# Changing a minibinder against a MarR family transcriptional regulator

Target, a MarR family transcriptional regulator (possibly one domain of it): MTEEPNSHDTAAALLDGLGLLLRRMRQIRMGPGEPSGPERTALARLDRGGPATSAELARREQISPQSMGATLAALQARGLVEVTADPQDGRRKVLSVSEDGMQVLRDKRSARTELVAGVLDARFDRTELAQLATAAPLLLRLAEHVIPPDADPSGDADTGSATRSASGTATHGTDR

Starting binder: PPPPTAADITQDELFSLVAALPTVPPPTLQRAGSQLRSLIRAEIRRSRRRGDPDMVDELYDVILMLFEFEDMVDDAARRQ

Structure prediction before any mutation:
Amino acid sequence: MTEEPNSHDTAAALLDGLGLLLRRMRQIRMGPGEPSGPERTALARLDRGGPATSAELARREQISPQSMGATLAALQARGLVEVTADPQDGRRKVLSVSEDGMQVLRDKRSARTELVAGVLDARFDRTELAQLATAAPLLLRLAEHVIPPDADPSGDADTGSATRSASGTATHGTDR
Amino acid sequence: PPPPTAADITQDELFSLVAALPTVPPPTLQRAGSQLRSLIRAEIRRSRRRGDPDMVDELYDVILMLFEFEDMVDDAARRQ
């Protein structure tokens, strides 16, 4: 046991370690001017889900239209989102991430990477860095199987159990 | 077991549920996501009343993490 890891102990250690790491990374603030919590969540939804109305965002965030309106007004005032008419319904206004908003999102990802790289340089040797580099794709593979593709409604109770295990995570996993 | 309500959950219990998110099966996440978001937002309100802005900010990052999991599940379903 002490020298040969088992699956249960390894899973527990990974969940504890990854949870703490993610919490510590989320606690890192970029300083004055960083979007607030509500602003960050709205930007993320617009970035990942594409243009949306204020009402759609409020519903998905489970907050009042008034609160979402205040968040979006703050983002607009900072130039991080834009309002345009819906091409399919000109009375419907949709919000999207502006170029400055995309830059804020890109800069945040870069800064977190630089922070982690600095810790790796300062606190890890070359062997440990190589171990982490080897482990990174394994963590991705683990994540893909935790959310298996067999949630597919056309799935293979009838045709493809293999489809459930192999294909469902490919787009997100390969795009990273 | 029945999902905990906002009045019944402690902060420690909420973070235990959040830490378990990676292990939640996609159909369970789809059914429980709205309830989990509601629990997180109730804790945001309690943390704001206690004057704990760092916890409020952390809980908004938890909302983002829940969205990322939900978005991944939705994208997989759409491609299938």

Every structure and binding effect described here is computed rather than measured.

## M65E, M72L and Q80R

These changes are predicted to enhance affinity. In the binder's third helix, M65 only grazes target R26, whereas E65 forms a salt bridge with it, and L72 fits more closely against target I147. At the binder's tail, R80 pairs with target D150. The binder shifts, and its E68 gives up R26 as its E58 gains it. Better charge pairing may help, though no change is tested alone. All three carry forward.

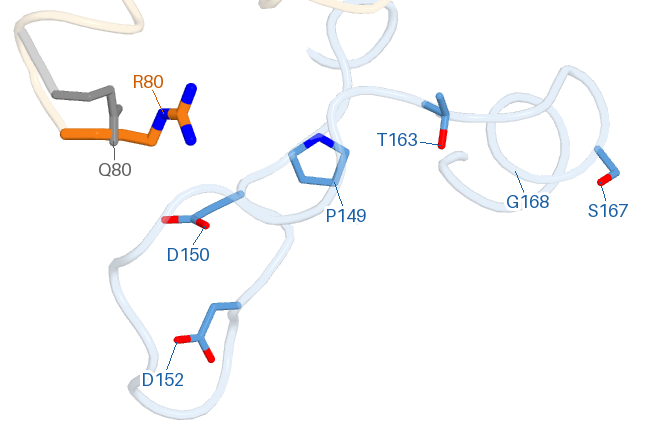
Q80R near target D150, with the old side chain gray, the new one orange and target residues blue. Dashes in these pictures mark polar contacts in a single prediction; only those that persist from model to model count as bonds in the text.

## S47A, D61E and F67M

With these changes, the binder is expected to bind more strongly. The longer E61 keeps the aspartate's salt bridges to target R40, K108 and R112, despite nearing the like-charged E34. Flexible M67 lies along target T41, A44, R45 and R48, where phenylalanine meets only the arginines. Binder position 47 makes no steady contact either way. The broader fit at 67 is a plausible contributor, and this mutant becomes the running best.

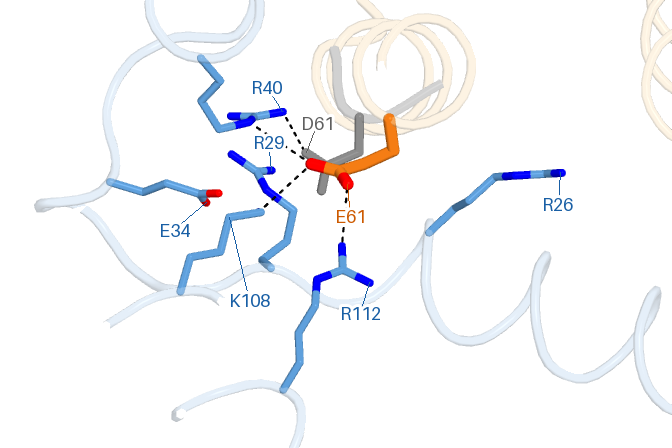
D61E among target R26, E34, R40, K108 and R112.

## S38A, E65M and E68I

This set yields a binder predicted to grip far less firmly than the running best. M65 gives up the salt bridge to target R26, A38 loses a faint contact with target Q62, and I68 rests against target R48. Binder R80 also parts from target D150. The lost charge pairs may matter, but the three changes cannot be separated.

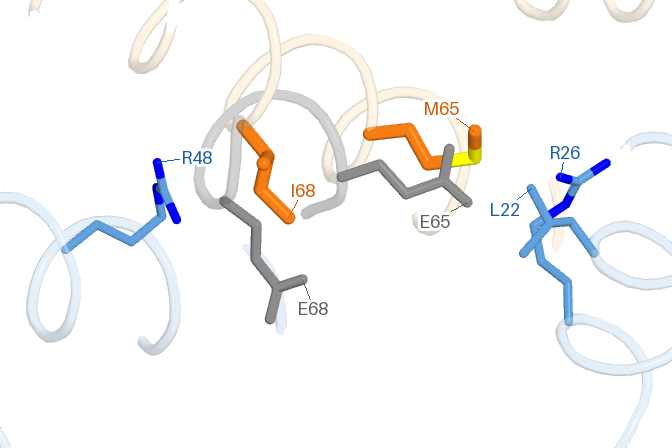
E65M and E68I beside target L22, R26 and R48.

## R41E, F69E and E70D

This mutant is a far weaker predicted hit, with no reliable placement on the target. In the running best, R41 of the binder's second helix bonds to both the side chain and backbone of target E61, so a glutamate there would probably be repelled. F69E also puts a charge where the binder meets hydrophobic target I147, while E70D shortens a side chain that just reaches target R45.

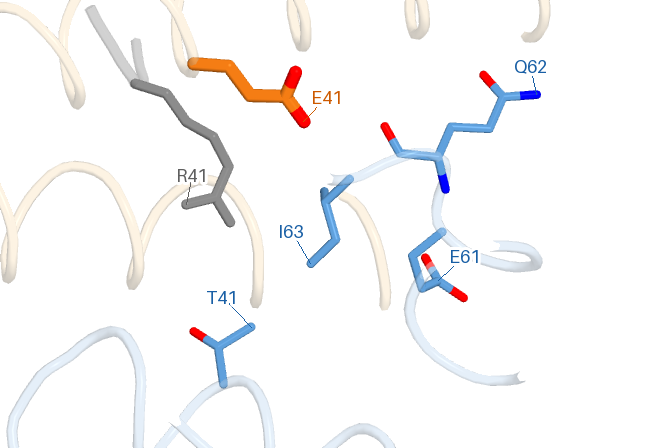
R41E near target E61, Q62 and I63.

## S34N, M67I and L72M

Predicted binding after these changes is about the same. N34 keeps a backbone hydrogen bond with target Q62 but loses serine's other bond to it. Branched I67 still covers target T41, A44 and R45 but lets go of R48, while binder E70 gains a salt bridge to R45. Position 72 makes no steady contact. Gains and losses may cancel, and the running best stands.

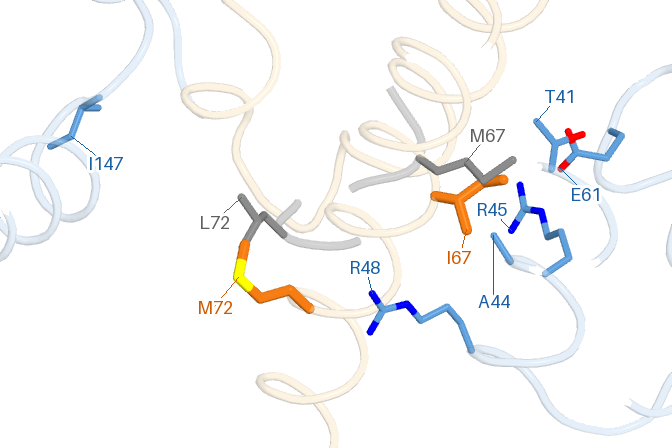
M67I and L72M with target T41, A44, R45, R48 and I147.

## A6S, A7E and Y60R

The prediction for this combination is strongly unfavorable, and the complex cannot be modelled with confidence. Neither alanine, both in the binder's first helix, holds a steady contact, but its Y60 covers target G37, P38 and T41. An aromatic ring suits that compact surface. Arginine would remove the ring and bring positive charge near target R40, making it the likeliest cause.

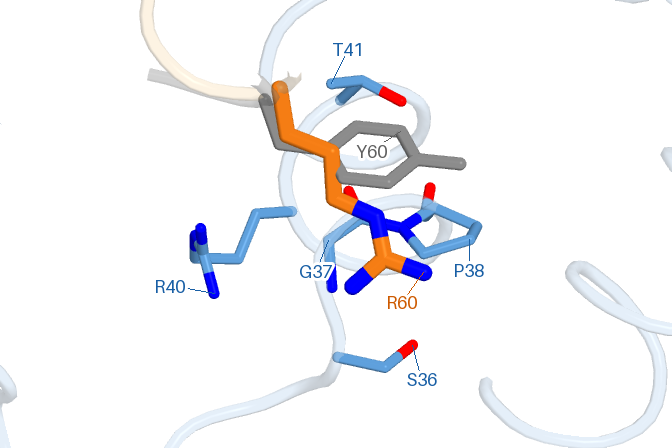
Y60R, overlaid on the earlier design's pose, near target G37, P38, R40 and T41.

## R37L and E68I

This pair is predicted to be roughly affinity-neutral. Binder L37 leans on target E61 and Q62 as the arginine does, without placing a positive charge near target R45. Position 68 only brushes target R48 with either side chain. Both swaps appear tolerated in this setting, but neither is kept.

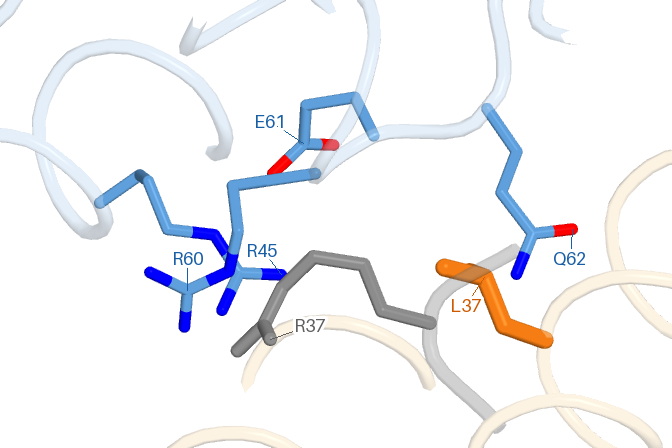
R37L beside target R45, E61 and Q62.

## D54N, E58R and L64F

Changed this way, the binder is expected to bind far less strongly, and its placement becomes uncertain. D54N neutralizes the partner of target R29, and E58R turns the partner of target R23 into a like charge. L64F puts a bulky ring where leucine fits against target R40 and T41. Repulsion and crowding are both plausible explanations.

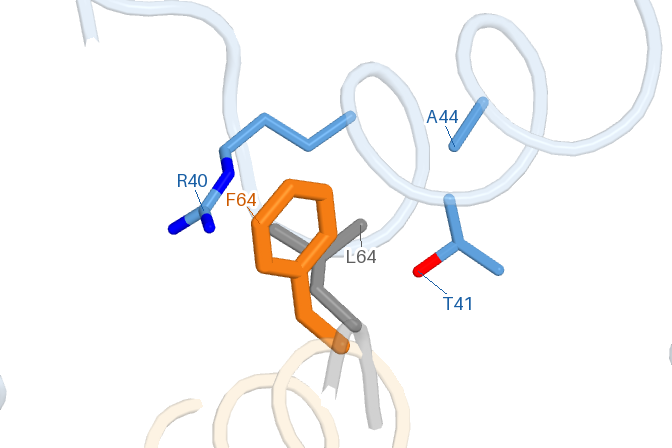
L64F beside target R40, T41 and A44.

## E58Q, E65L and V73S

These changes give a binder with a far looser predicted grip than the running best. Q58 loses the salt bridge to target R23, L65 loses the one to target R26, and S73 still touches target I147. The binder shifts and its D12 picks up R23, apparently without making up for the removal of two acids from a face that meets arginines.

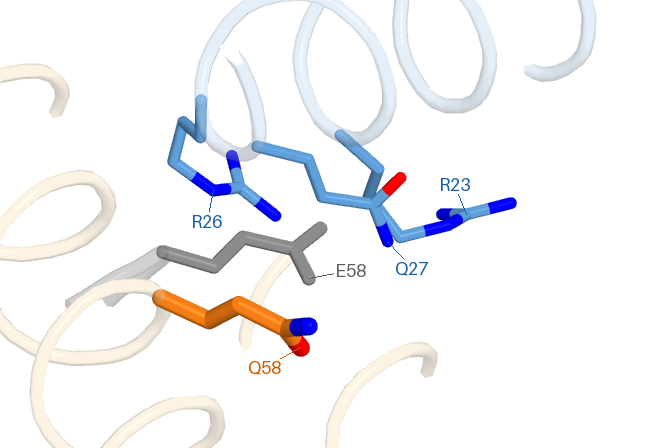
E58Q near target R23, R26 and Q27.

## P27F, Y60Q and E65D

This mutant is a much weaker predicted hit, and no dependable complex emerges. Binder P27 has no steady contact to lose, though replacing it could alter the second helix. Q60 removes the ring over target G37, P38 and T41, and the shorter D65 may struggle to reach target R26. As with Y60R, losing the tyrosine is a suspect without being isolated.

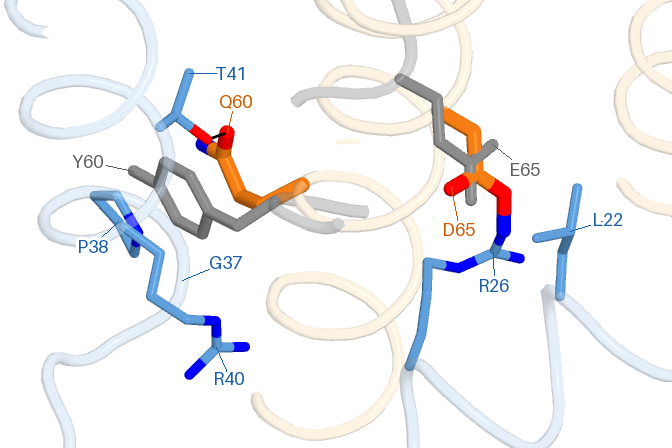
Y60Q and E65D near target R26, G37, P38 and T41.

## R37L, E65M and M67Q

Computed binding after these changes is far weaker. L37 keeps its contacts with target E61 and Q62, but M65 again forfeits the salt bridge to target R26, and binder E58 and V62 also draw away from that arginine. Q67 trades methionine's broad packing for hydrogen bonds to target T41, R48 and E61. Buried polar groups must shed water, so these bonds may be a poor exchange.

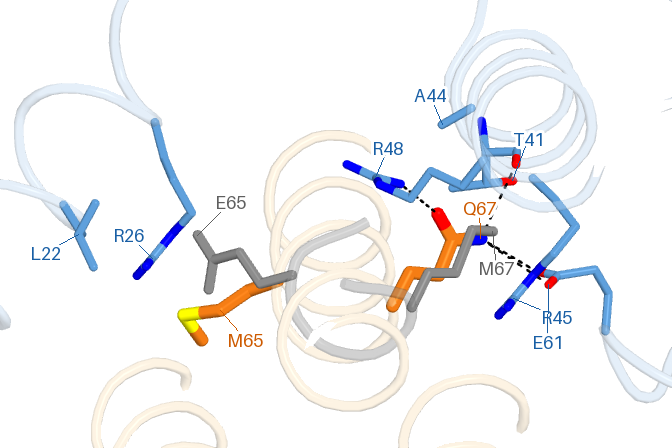
M67Q and E65M with target R26, T41, A44, R45, R48 and E61.

## L39K, V56A and E65M

This combination is predicted to be strongly favorable. Binder positions 39 and 56 have no steady target contact before or after, and M65 exchanges the R26 salt bridge for a light touch on target L22. The binder shifts, however, and its first helix takes over R26: A7 rests against it, D8 forms a salt bridge and Q11 a hydrogen bond.

E65M also appears in two mutants that fare badly, so its effect may depend on whether R26 finds other partners. K39 and A56 might enable that by altering how the binder's helices pack. All three changes carry forward.

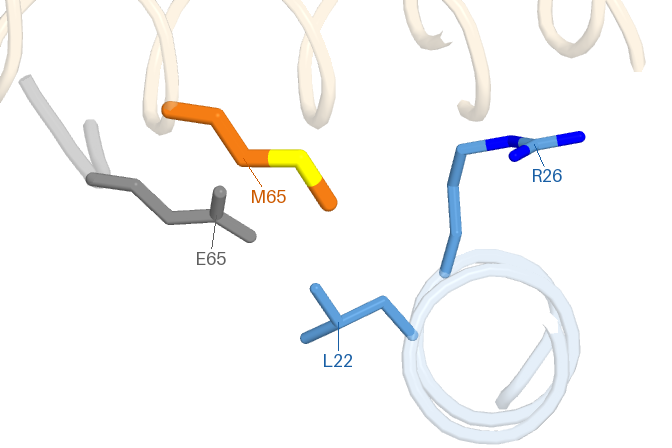
E65M between target L22 and R26.

## Q11D and E58Y

This pair is predicted to reduce affinity sharply, leaving the binding arrangement unresolved. Both binder positions now serve target R26, Q11 through a hydrogen bond and E58 through a salt bridge. Aspartate has a suitable charge but may be too short, while tyrosine replaces a charge with bulk.

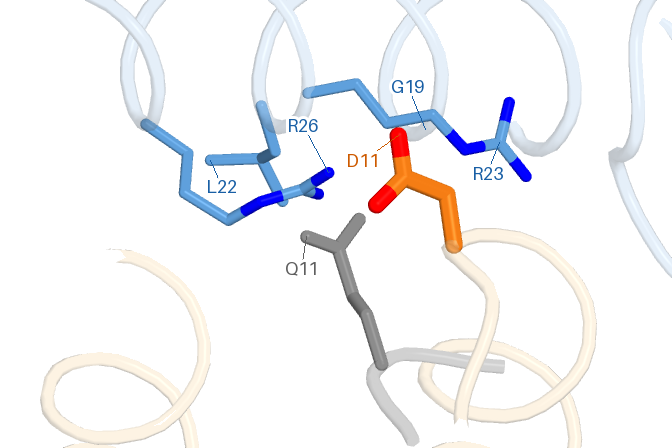
Q11D, overlaid on the earlier design's pose, near target G19, R23 and R26.

## P1L, I63V and E68R

With these changes, the binder should bind less strongly, according to the prediction. Position 1 stays clear of the target, and the smaller V63 still meets target T41. In the running best, binder E68 now forms a salt bridge with target R48, and R68 replaces that attraction with neighboring positive charges. This reversal is the most obvious liability.

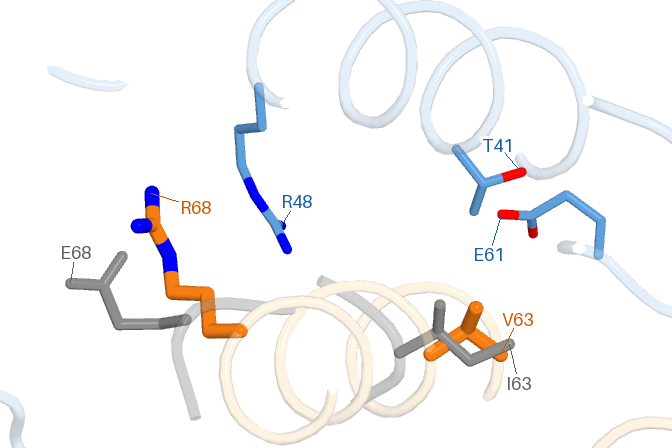
E68R and I63V near target R48 and T41.

## S34N and R37L

This pair yields a binder predicted to grip more firmly than the running best. N34 retains the backbone hydrogen bond with target Q62. L37 stays against target E61 and Q62, giving up arginine's bonds to target R60 and E61 but relieving the like-charge encounter with R45. Binder Q11 gains a hydrogen bond to the backbone of target G19, while binder D54 loses target R29.

Each change appears earlier in a neutral mutant, so the benefit may depend on their pairing or on the shifted binder. Both are kept.

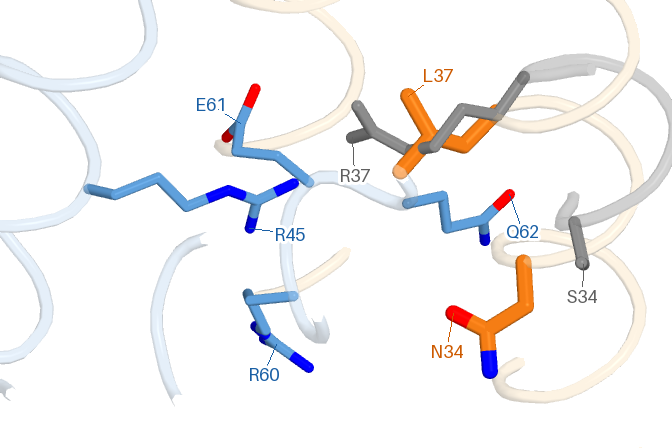
R37L and S34N near target R45, R60, E61 and Q62.

## D74Q and R80L

This mutant is a far weaker predicted hit, with no trustworthy position on the target. Binder D74 has no steady contact, and R80 by now only skims target A151. The contacts do not explain so large a loss.

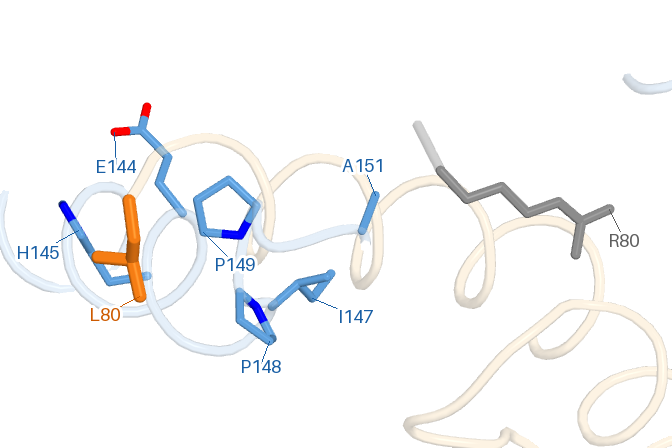
R80L, overlaid on the earlier design's pose, near target P148, P149 and A151.

## F15M and E61D

Predicted binding after these changes is weaker. In the first helix, F15 lies against target G19 and L22, whereas M15 makes no steady contact. Binder D61 keeps target R40 but loses K108 and R112. Aspartate reaches both in an earlier design, so the longer glutamate may matter particularly in this arrangement. The running best is unchanged.

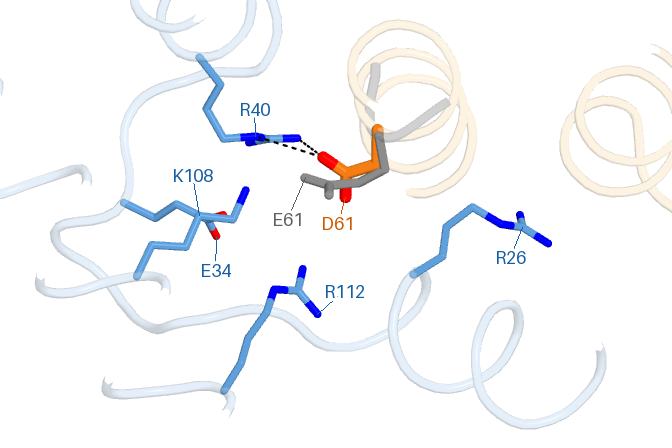
E61D among target R26, R40, K108 and R112.

## The final design

The best design overall is the S34N and R37L mutant: PPPPTAADITQDELFSLVAALPTVPPPTLQRAGNQLLSKIRAEIRRARRRGDPDMADELYEVILMLMEFEDLVDDAARRR

It also carries L39K, S47A, V56A, D61E, F67M, M72L and Q80R, with position 65 back to methionine. Its interface is modelled confidently, and its predicted binding is far better than the starting binder's.

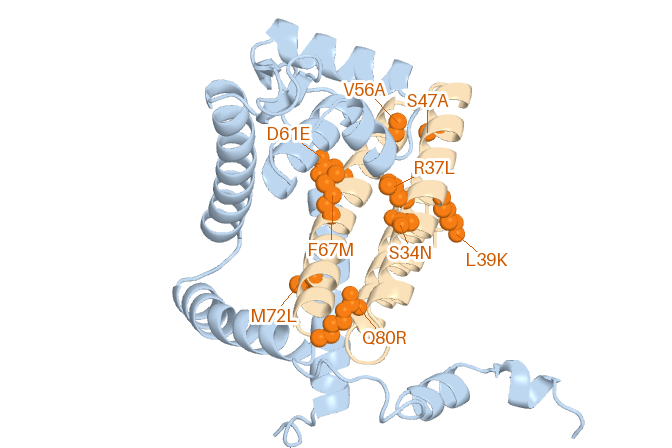
The final complex, with the target pale blue, the binder pale orange and side chains that differ from the start as orange spheres.

## What this target wants

The predictions favor an acidic third helix facing the target's basic residues. Binder D57 and E61 pair with target R40, with E61 also reaching K108 and R112. E68 and D71 pair with R48, and E70 with R45. Target R26 appears best served by binder E58 together with D8 and Q11 from the first helix. The favored positive charge is binder R41, opposite target E61.

Among these charges, the predictions favor aromatic or hydrophobic packing: binder Y60 over target G37 and P38, F15 against G19 and L22, I63 and L64 at T41, and methionine or isoleucine at 67 along T41, A44 and R45. Leucine suits binder position 37, beside target E61 and Q62.

Because changes come in groups, the warnings are inferences. The predictions discourage reversing the charge at binder 41, 58 or 68, putting polar residues at 60 or 67, shortening E61, and removing an acid from target R26 without another partner to replace it.